The binder covers a patch on the restriction system protein Mrr-like N-terminal domain-containing protein where helices meet neighboring loops and a short stretch of strand. Exposed hydrophobic side chains lie there among glutamines, glutamates and lysines. The binder is a 117-residue nanobody that reaches this surface with its three binding loops, CDR1, CDR2 and CDR3.

Target sequence: MKKRRKKVAEGEEEPWTKVELLSYLKDAIPYQRILLAALAQVGKEPATSKQVIFLMNEIAKRRPSEGIDKKITGRQIAGARGGLKLRRKQLNKEDIIESSWSSNERDYIYKIKDDYKQIVIDWVKGEKLWIKEEIG

Starting nanobody: QVQLQESGGGLVEAGGSLRLSCLGSGLFDILNRFGWFRQAPGKEREFVASITRISGSTNYADSVKGRFTISRDNAKNTVYLQMSSLKPEDTAVYYCAGGLLPRFDVWGQGTQVTVSS

The predicted pose of the binder on its target:
């Protein structure tokens, strides 16, 4: 992780248009692509860190062209989110990922914001990172 | 990696009640939805009930609404099916199932429920 989120007054970050978001996603690096692919595929429910890690490893295994040769852990979630945050902050854009602590799960839970979910799903499918039909 | 084992089946008279349990082991906590299915002899397996891990949202087959209740205890890695007002047509092998994606990927071996008239 390079840096903590810069302090920005609430309300200064702008929502994404579809064109802006697709341009942002286009430059995602492999860990970021795999993170977004995992979050796109979990359905309506948020996913815990454990669930995200599991899906990221399944996607990496089935997409060796992404070049992920190490087991993915929570460190890779933090790193991928950090890199995405740096780029969106430079653009003054809001996070497309919601996260919060769940006391019941004793873990963080994550989801793609509803406004952006379908755009990310379509992008993930176009990038051939959708593995839902391949599992199980 | 994930194993599901049902228990609580048996023979019960019509109008009676049973509680089925499904104990998960291994990487149970990666599953985000759970369900019960049943299969009577000579028939296809049918959906009975489902519940989500985090929100606890439930769905039921029309044939069991008002009579069956699905629940879960995530701390105990257990899913339950409380069956009431049982009828002979509820006779089946009941299967516990779980999944991470919006489908069921892991299945138990089943437990027999027999409802006598």
């Amino acid at each position: 992780m390079k840096k903590r989120r810069k302090k920005v007054a609430e309300g200064e970050e702008e929502p994404w248009t579809k064109v802006e978001l697709l341009s942002y996603l286009k430059d995602a690096i492999p860990y970021q692509r795999i993170l977004l692919a995992a979050l796109a595929q979990v359905g309506k429910e948020p996913a815990t860190s454990k669930q995200v890690i599991f899906l990221m490893n399944e996607i990496a295994k089935r997409r060796p062209s992404e070049g992920i040769d190490k087991k993915i852990t929570g460190r890779q979630i933090a790193g991928a989110r950090g890199g995405l945050k740096l780029r969106r902050k430079q653009l003054n854009k809001e996070d497309i990922i919601e996260s919060s602590w769940s006391s019941n799960e004793r873990d963080y839970i994550y989801k793609i914001k509803d406004d952006y979910k379908q755009i990310v799903i379509d992008w993930v499918k176009g990038e051939k990172l959708w593995i839902k039909e391949e599992i199980g | 990696q994930v194993q599901l084992q049902e228990s609580g089946g048996g023979l019960v008279e019509a109008g009676g009640s049973l509680r089925l349990s499904c104990l998960g082991s291994g990487l149970f906590d990666i599953l985000n939805r759970f369900g019960w299915f049943r299969q009577a002899p000579g028939k296809e397996r049918e959906f009975v009930a489902s519940i989500t891990r985090i929100s606890g949202s439930t769905n039921y087959a029309d044939s069991v609404k008002g009579r069956f209740t699905i629940s879960r205890d995530n701390a105990k890695n257990t899913v339950y099916l409380q069956m009431s007002s049982l009828k002979p047509e509820d006779t089946a092998v009941y299967y516990c199932a779980g999944g991470l994606l919006p489908r069921f990927d892991v299945w138990g071996q089943g437990t027999q429920v027999t409802v006598s008239s």

Residues are numbered sequentially along each chain, without an antibody numbering scheme. All structures here are computed, and every effect on binding is an estimate that no experiment has checked.

At the start, CDR1 meets target Lys50, Gln51 and Phe54, while CDR2 lies against target Glu45, Pro46, Glu105 and Ile109. In CDR3, Leu100 and Leu101 cover the area around target Leu55. Each trial is compared with the baseline, the best design so far.

## Trial 1: D29E and D105S

Binder Asp29, in CDR1, forms a salt bridge with target Lys50, and binder Asp105, in CDR3, only grazes target Gly136. The predicted verdict on D29E with D105S is improved binding, and both mutations enter the baseline.

Glu29 keeps the salt bridge and also rests against the lysine, plausibly because its extra methylene adds reach. Ser105 remains at the fringe. Either mutation could account for the gain.

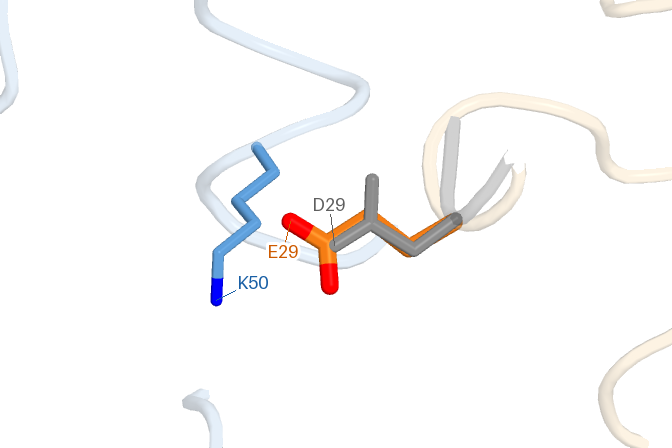
D29E beside target Lys50, with the old side chain in gray, the new one in orange and the target in blue. In every panel, a dashed line is a polar contact in that particular model; the text counts only contacts that most of the models share.

## Trial 2: I54Y and L100Y

Ile54 in CDR2 leans on target Glu105, while Leu100 in CDR3 covers target Gln51, Phe54 and Leu55. For the variant with tyrosine at both positions, predicted affinity falls sharply, and the baseline stands.

The model finds no reliable placement for this nanobody, so there are no new contacts to read. A large aromatic ring may fit poorly at either site.

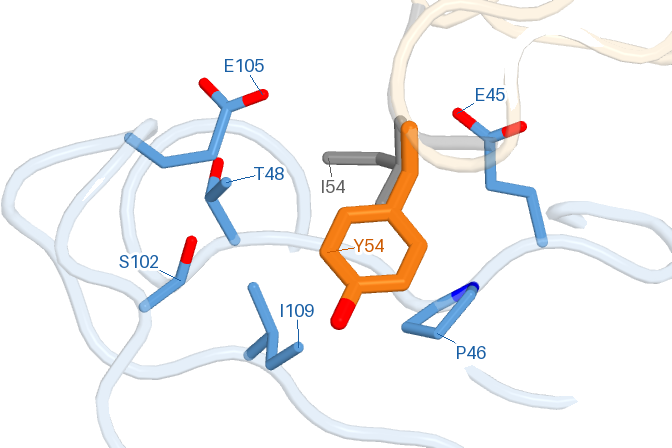
I54Y among target Glu45, Pro46, Glu105 and Ile109.

## Trial 3: S105K

Lysine replaces binder Ser105, which just brushes target Gly136. All told, the S105K variant is predicted to bind about as well as the baseline, so serine stays.

Lys105 hydrogen-bonds to the backbone of target Ile135 and lies against both that residue and Gly136. Binder Ile54 also picks up target Ile109. The cost of ordering and partly desolvating a flexible lysine may cancel what these contacts offer.

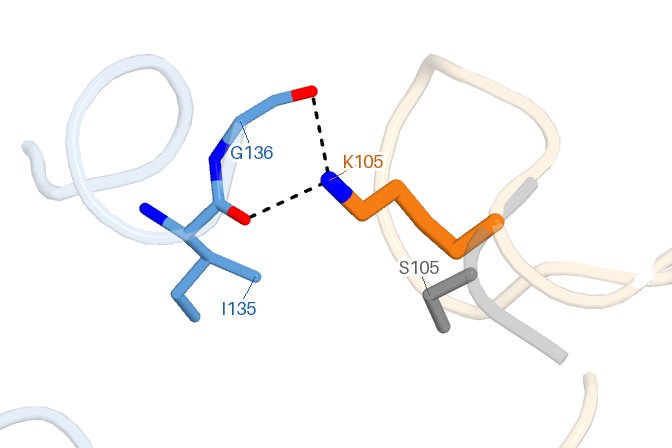
S105K next to target Ile135 and Gly136.

## Trial 4: I30E and I54L

Ile30 in CDR1 rests on target Phe54, and binder Ile54 on target Glu105. Changing them to glutamate and leucine, respectively, brings a large loss of predicted affinity, and neither is kept.

The bound arrangement is too uncertain to interpret. Glutamate would put a charge against a hydrophobic ring, and leucine, though the same size as isoleucine, branches at a different carbon. Either could be responsible.

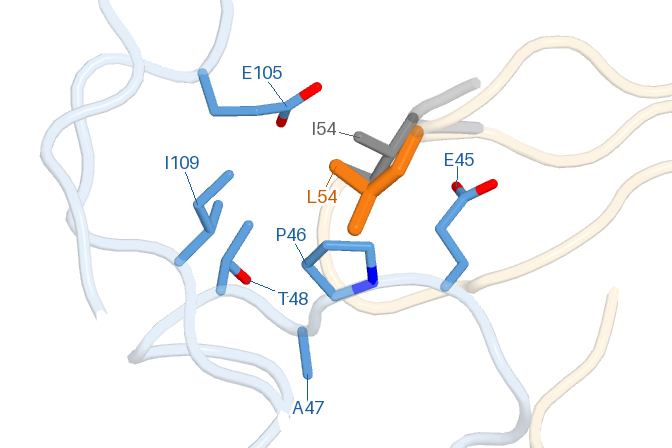
I54L near target Glu45, Pro46, Glu105 and Ile109, with the variant laid onto the baseline's pose.

## Trial 5: R53Y and I54R

The CDR2 neighbors Arg53 and Ile54 both touch target Glu105, the arginine also forming a salt bridge with it. The computed verdict on R53Y with I54R is greatly reduced binding, and the pair is dropped.

No dependable complex emerges. Tyrosine cannot form the salt bridge, and an arginine one position along apparently does not make up for what is removed.

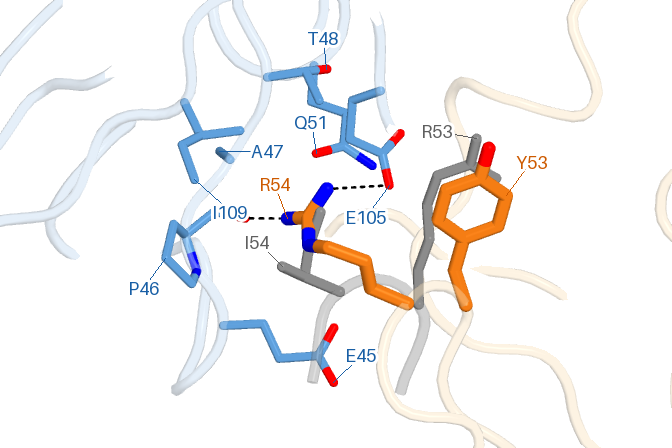
R53Y and I54R with target Glu45, Pro46, Gln51, Glu105 and Ile109.

## Trial 6: S105Y

Binder Ser105, in marginal contact with target Gly136, becomes tyrosine. For the S105Y variant, predicted affinity falls relative to the baseline, which keeps its serine.

Tyr105 does settle against the glycine, so the contacts do not explain the loss. Touching more of the target is not necessarily an advantage.

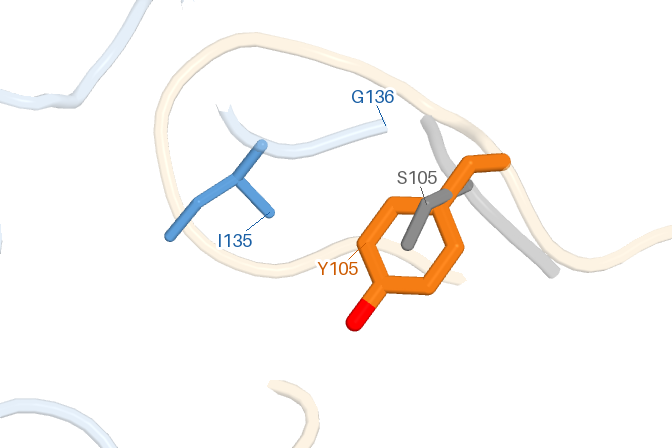
S105Y beside target Ile135 and Gly136.

## Trial 7: N32Q and I54Y

Asn32 in CDR1 hydrogen-bonds to the backbone of target Val42, and binder Ile54 contacts target Glu105. All told, the variant carrying N32Q and I54Y is expected to bind far more weakly, and it is set aside.

Its position on the target is unresolved. Trial 2 shares both I54Y and this result, which casts suspicion on the tyrosine, although the longer glutamine could also misplace a hydrogen bond.

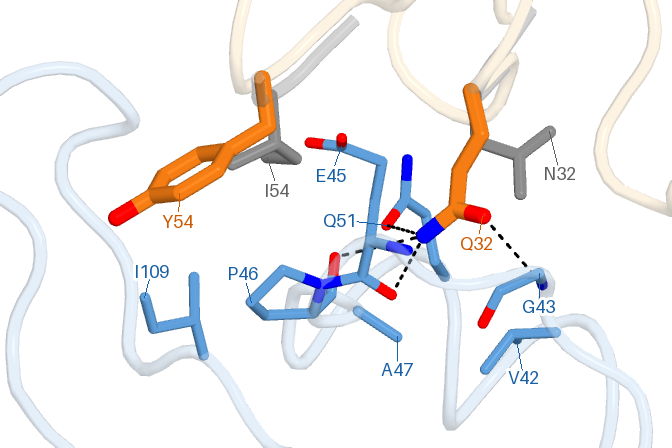
N32Q and I54Y with target Val42, Glu45, Pro46, Gln51 and Ile109.

## Trial 8: I30V and S55R

Binder Ile30 sits on target Phe54, while Ser55 in CDR2 hydrogen-bonds to target Glu45 through both backbone and side chain. Together, I30V and S55R give a large predicted loss of affinity, leaving the baseline unchanged.

Val30 still reaches the phenylalanine, now joined by binder Leu27. Arg55 gives up the hydrogen bonds, lies on target Pro46 and comes close to target Lys111. Lost bonds and repulsion between positive charges are plausible causes, though this trial cannot separate the mutations.

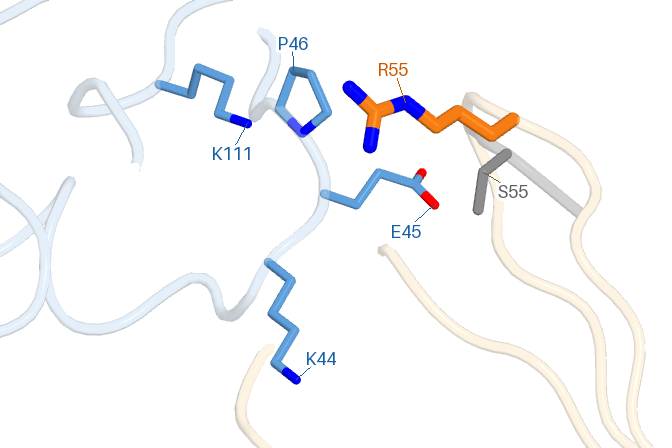
S55R among target Lys44, Glu45, Pro46 and Lys111.

## Trial 9: S55Y

Binder Ser55, hydrogen-bonded to target Glu45, now becomes tyrosine. The modeled verdict on S55Y is improved binding, and it joins D29E and D105S in the baseline.

Tyr55 retains the backbone hydrogen bond and spreads over target Glu45 and Pro46, while binder Ile54 gains contact with target Ile109. Aromatic rings often pack well against proline, and this broad, uncharged contact probably outweighs the loss of serine's side-chain bond.

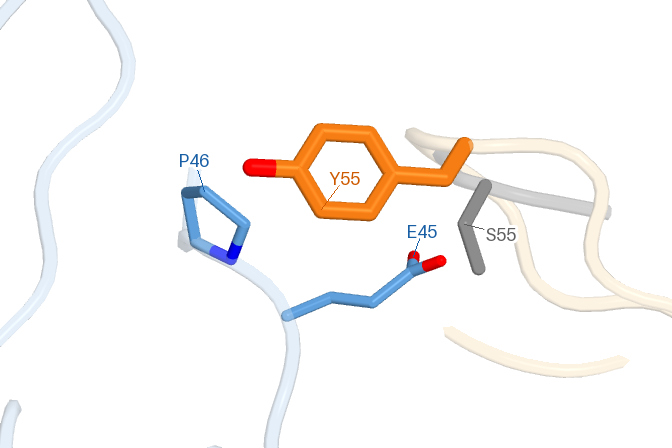
S55Y beside target Glu45 and Pro46.

## Trial 10: I30V

Binder Ile30, which touches target Phe54 and makes a backbone hydrogen bond to target Gln51, is shortened to valine. For the I30V variant, predicted affinity stays roughly level, and isoleucine is retained.

Val30 loses the hydrogen bond but still meets the ring, so a smaller hydrophobic side chain seems sufficient. This points to S55R as the main problem in trial 8, although the baseline has since changed.

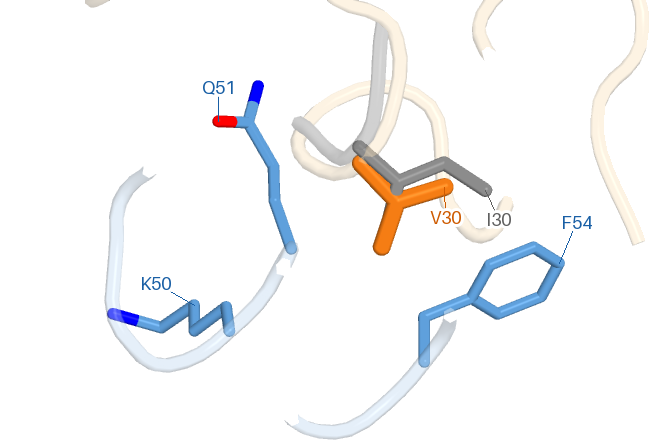
I30V with target Lys50, Gln51 and Phe54.

## Trial 11: Y55E

Glutamate replaces binder Tyr55, which covers target Glu45 and Pro46. All told, the Y55E variant is predicted to bind more weakly, so tyrosine stays.

The backbone hydrogen bond survives, but Glu55 leaves the proline and brings a negative charge close to target Glu45. Binder Thr52 and Ile54 lose some packing too. Repulsion and the missing ring probably loosen this part of CDR2.

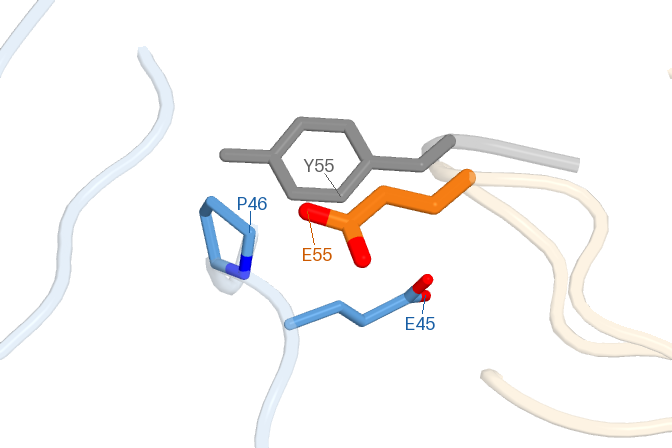
Y55E next to target Glu45 and Pro46.

## Trial 12: I30K and I54Y

Binder Ile30 contacts target Gln51 and Phe54. In the current baseline, binder Ile54 nestles among target Glu45, Pro46, Glu105 and Ile109, with a backbone hydrogen bond to Glu45. Combining I30K and I54Y causes a steep loss of predicted affinity, and both are discarded.

Lys30 preserves the old contacts. Tyr54 keeps most of its own but stops packing against target Glu45, and binder framework residue Asn74 loses a hydrogen bond to target Glu105. The ring may fit awkwardly, but these modest changes hardly explain so large a drop, and the lysine may contribute.

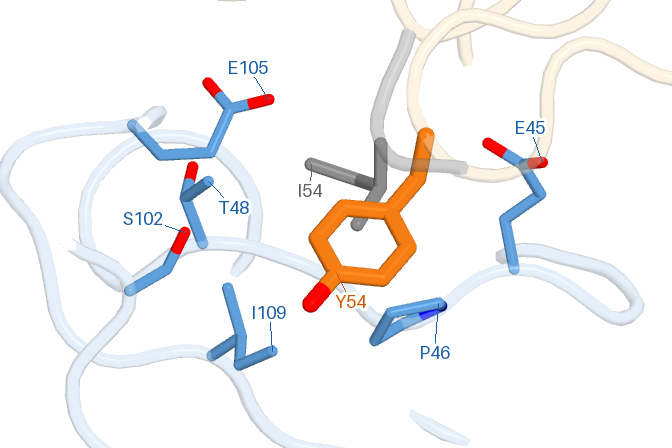
I54Y with target Glu45, Pro46, Thr48, Ser102, Glu105 and Ile109.

## Trial 13: N32L and Y55R

Binder Asn32 bonds to the backbone of target Val42, and binder Tyr55 lies across target Glu45 and Pro46. The predicted verdict on N32L with Y55R is much weaker binding, so the baseline holds.

Leu32 trades the hydrogen bond for packing against target Val42 and Gln51. Arg55 keeps hold of target Glu45 but loses the proline, and several nearby contacts disappear. As in trial 8, the arginine approaches target Lys111, again suggesting repulsion without isolating it.

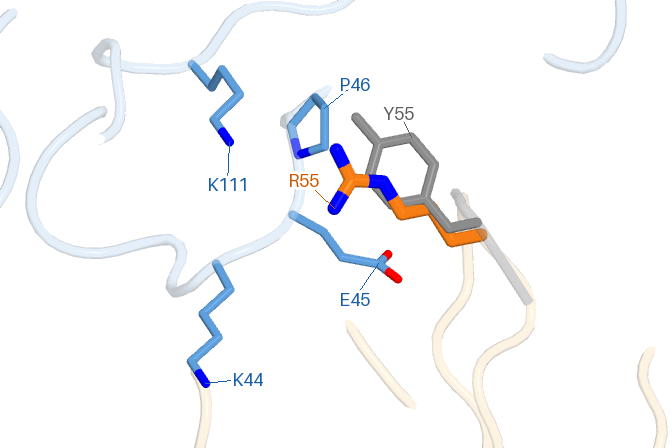
Y55R among target Lys44, Glu45, Pro46 and Lys111.

## Trial 14: E29W

Tryptophan replaces binder Glu29, which in this baseline rests against target Lys50 without a salt bridge. For the E29W variant, computed affinity falls, and glutamate remains.

Trp29 also lies on the lysine and adds a backbone hydrogen bond to target Gln51. In CDR2, Ser57 gains a bond to target Glu45 while Ile54 loses its hold on that residue. The bulky ring may shift the nanobody, and removing a negative charge near the lysine may also cost something.

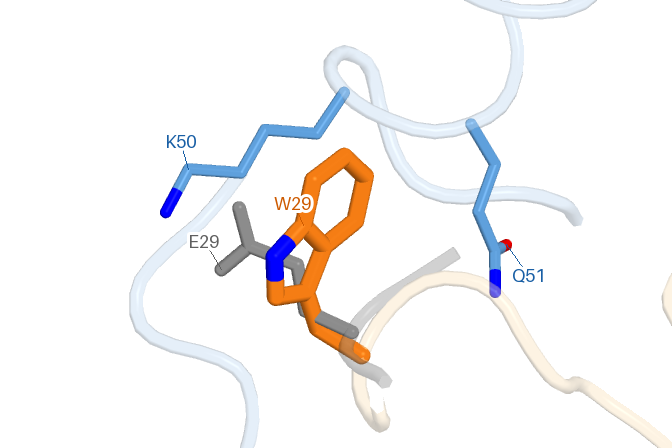
E29W beside target Lys50 and Gln51.

## Trial 15: N32S and P102K

Binder Asn32 hydrogen-bonds to the backbone of target Val42, and Pro102 in CDR3 presses against target Lys132. All told, the variant with N32S and P102K is predicted to bind more strongly, and it becomes the baseline.

The new side chains make little contact: Ser32 skims target Gln51, and Lys102 skims target Lys132 and Glu133. Elsewhere, binder Ile30 gains packing against target Gln51, and binder Asn74 against target Glu105. The benefit may be indirect, through better seating of the loops, and cannot be assigned to either mutation.

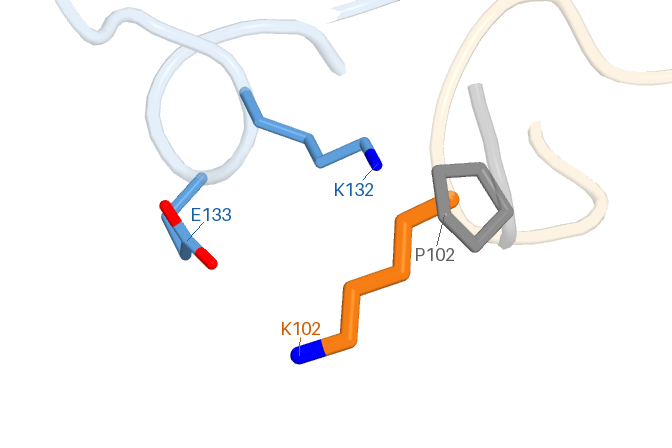
P102K near target Lys132 and Glu133.

## Trial 16: Y55L and L101Q

Binder Tyr55 covers target Glu45 and Pro46, while Leu101 in CDR3 sits among target Gln41, Leu55, Lys132 and Ile135. Pairing Y55L with L101Q yields a loss of predicted affinity, and neither is carried forward.

The binder's new leucine no longer reaches target Pro46, and Gln101 loses target Gln41. Both the missing ring and a polar amide in partly hydrophobic surroundings could weaken the modeled interface.

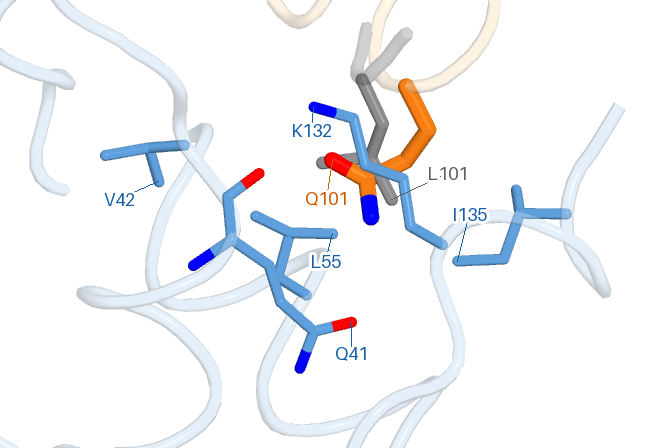
L101Q among target Gln41, Val42, Leu55, Lys132 and Ile135.

## Trial 17: I54K

Lysine replaces binder Ile54, which is tucked among target Glu45, Pro46, Glu105 and Ile109. The computed verdict on I54K is greatly reduced binding, and isoleucine stays.

Lys54 scarcely reaches the two glutamates, despite its opposite charge. Binder Leu31 and Thr52 also lose their hydrogen bonds to target Gln51 and Glu45, respectively. This single mutation suggests that the site depends on compact hydrophobic packing, however acidic its surroundings look.

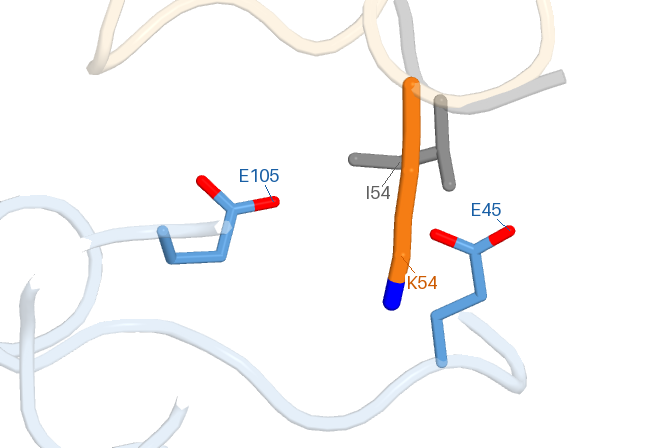
I54K near target Glu45 and Glu105, with the baseline nanobody laid onto the variant's pose.

## The resulting design

The best design carries D29E, N32S, S55Y, P102K and D105S. It is predicted to bind far better than the starting nanobody, and its interface is modeled with confidence.

Final nanobody: QVQLQESGGGLVEAGGSLRLSCLGSGLFEILSRFGWFRQAPGKEREFVASITRIYGSTNYADSVKGRFTISRDNAKNTVYLQMSSLKPEDTAVYYCAGGLLKRFSVWGQGTQVTVSS

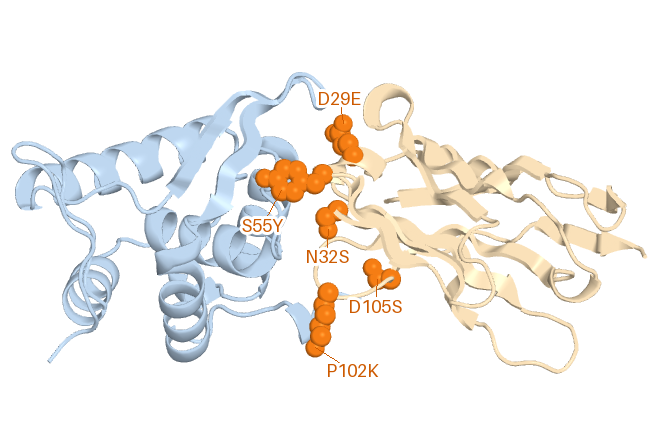
The whole final complex, with the target in pale blue, the binder in pale orange and the side chains that differ from the start as orange spheres.

## What this target wants

The predictions favor a closely fitted CDR2. Binder position 54 does best with isoleucine, lodged among target Glu45, Pro46, Glu105 and Ile109. Every variant replacing it fares far worse, though only lysine is tested alone. Binder position 55 favors tyrosine over target Glu45 and Pro46, and charge of either sign looks unwelcome there, with target Glu45 and Lys111 both nearby. Binder Thr52 adds a hydrogen bond to target Glu45, while binder Arg53 and Asn74 engage target Glu105.

In CDR1, the models prefer glutamate to tryptophan at position 29, beside target Lys50, and accept isoleucine or valine at position 30. That side chain and binder Leu27 cover target Phe54, while the loop's backbone bonds to target Gln51. Binder Ser32 and Lys102 are supported only as a pair.

In CDR3, Leu100 and Leu101 provide hydrophobic contact around target Leu55 and appear worth keeping, although neither is changed alone. At peripheral binder position 105, serine suffices, lysine adds no clear benefit and tyrosine is best avoided. Overall, the predictions favor preserving the snug hydrophobic contacts and backbone hydrogen bonds over adding bulk at the edge.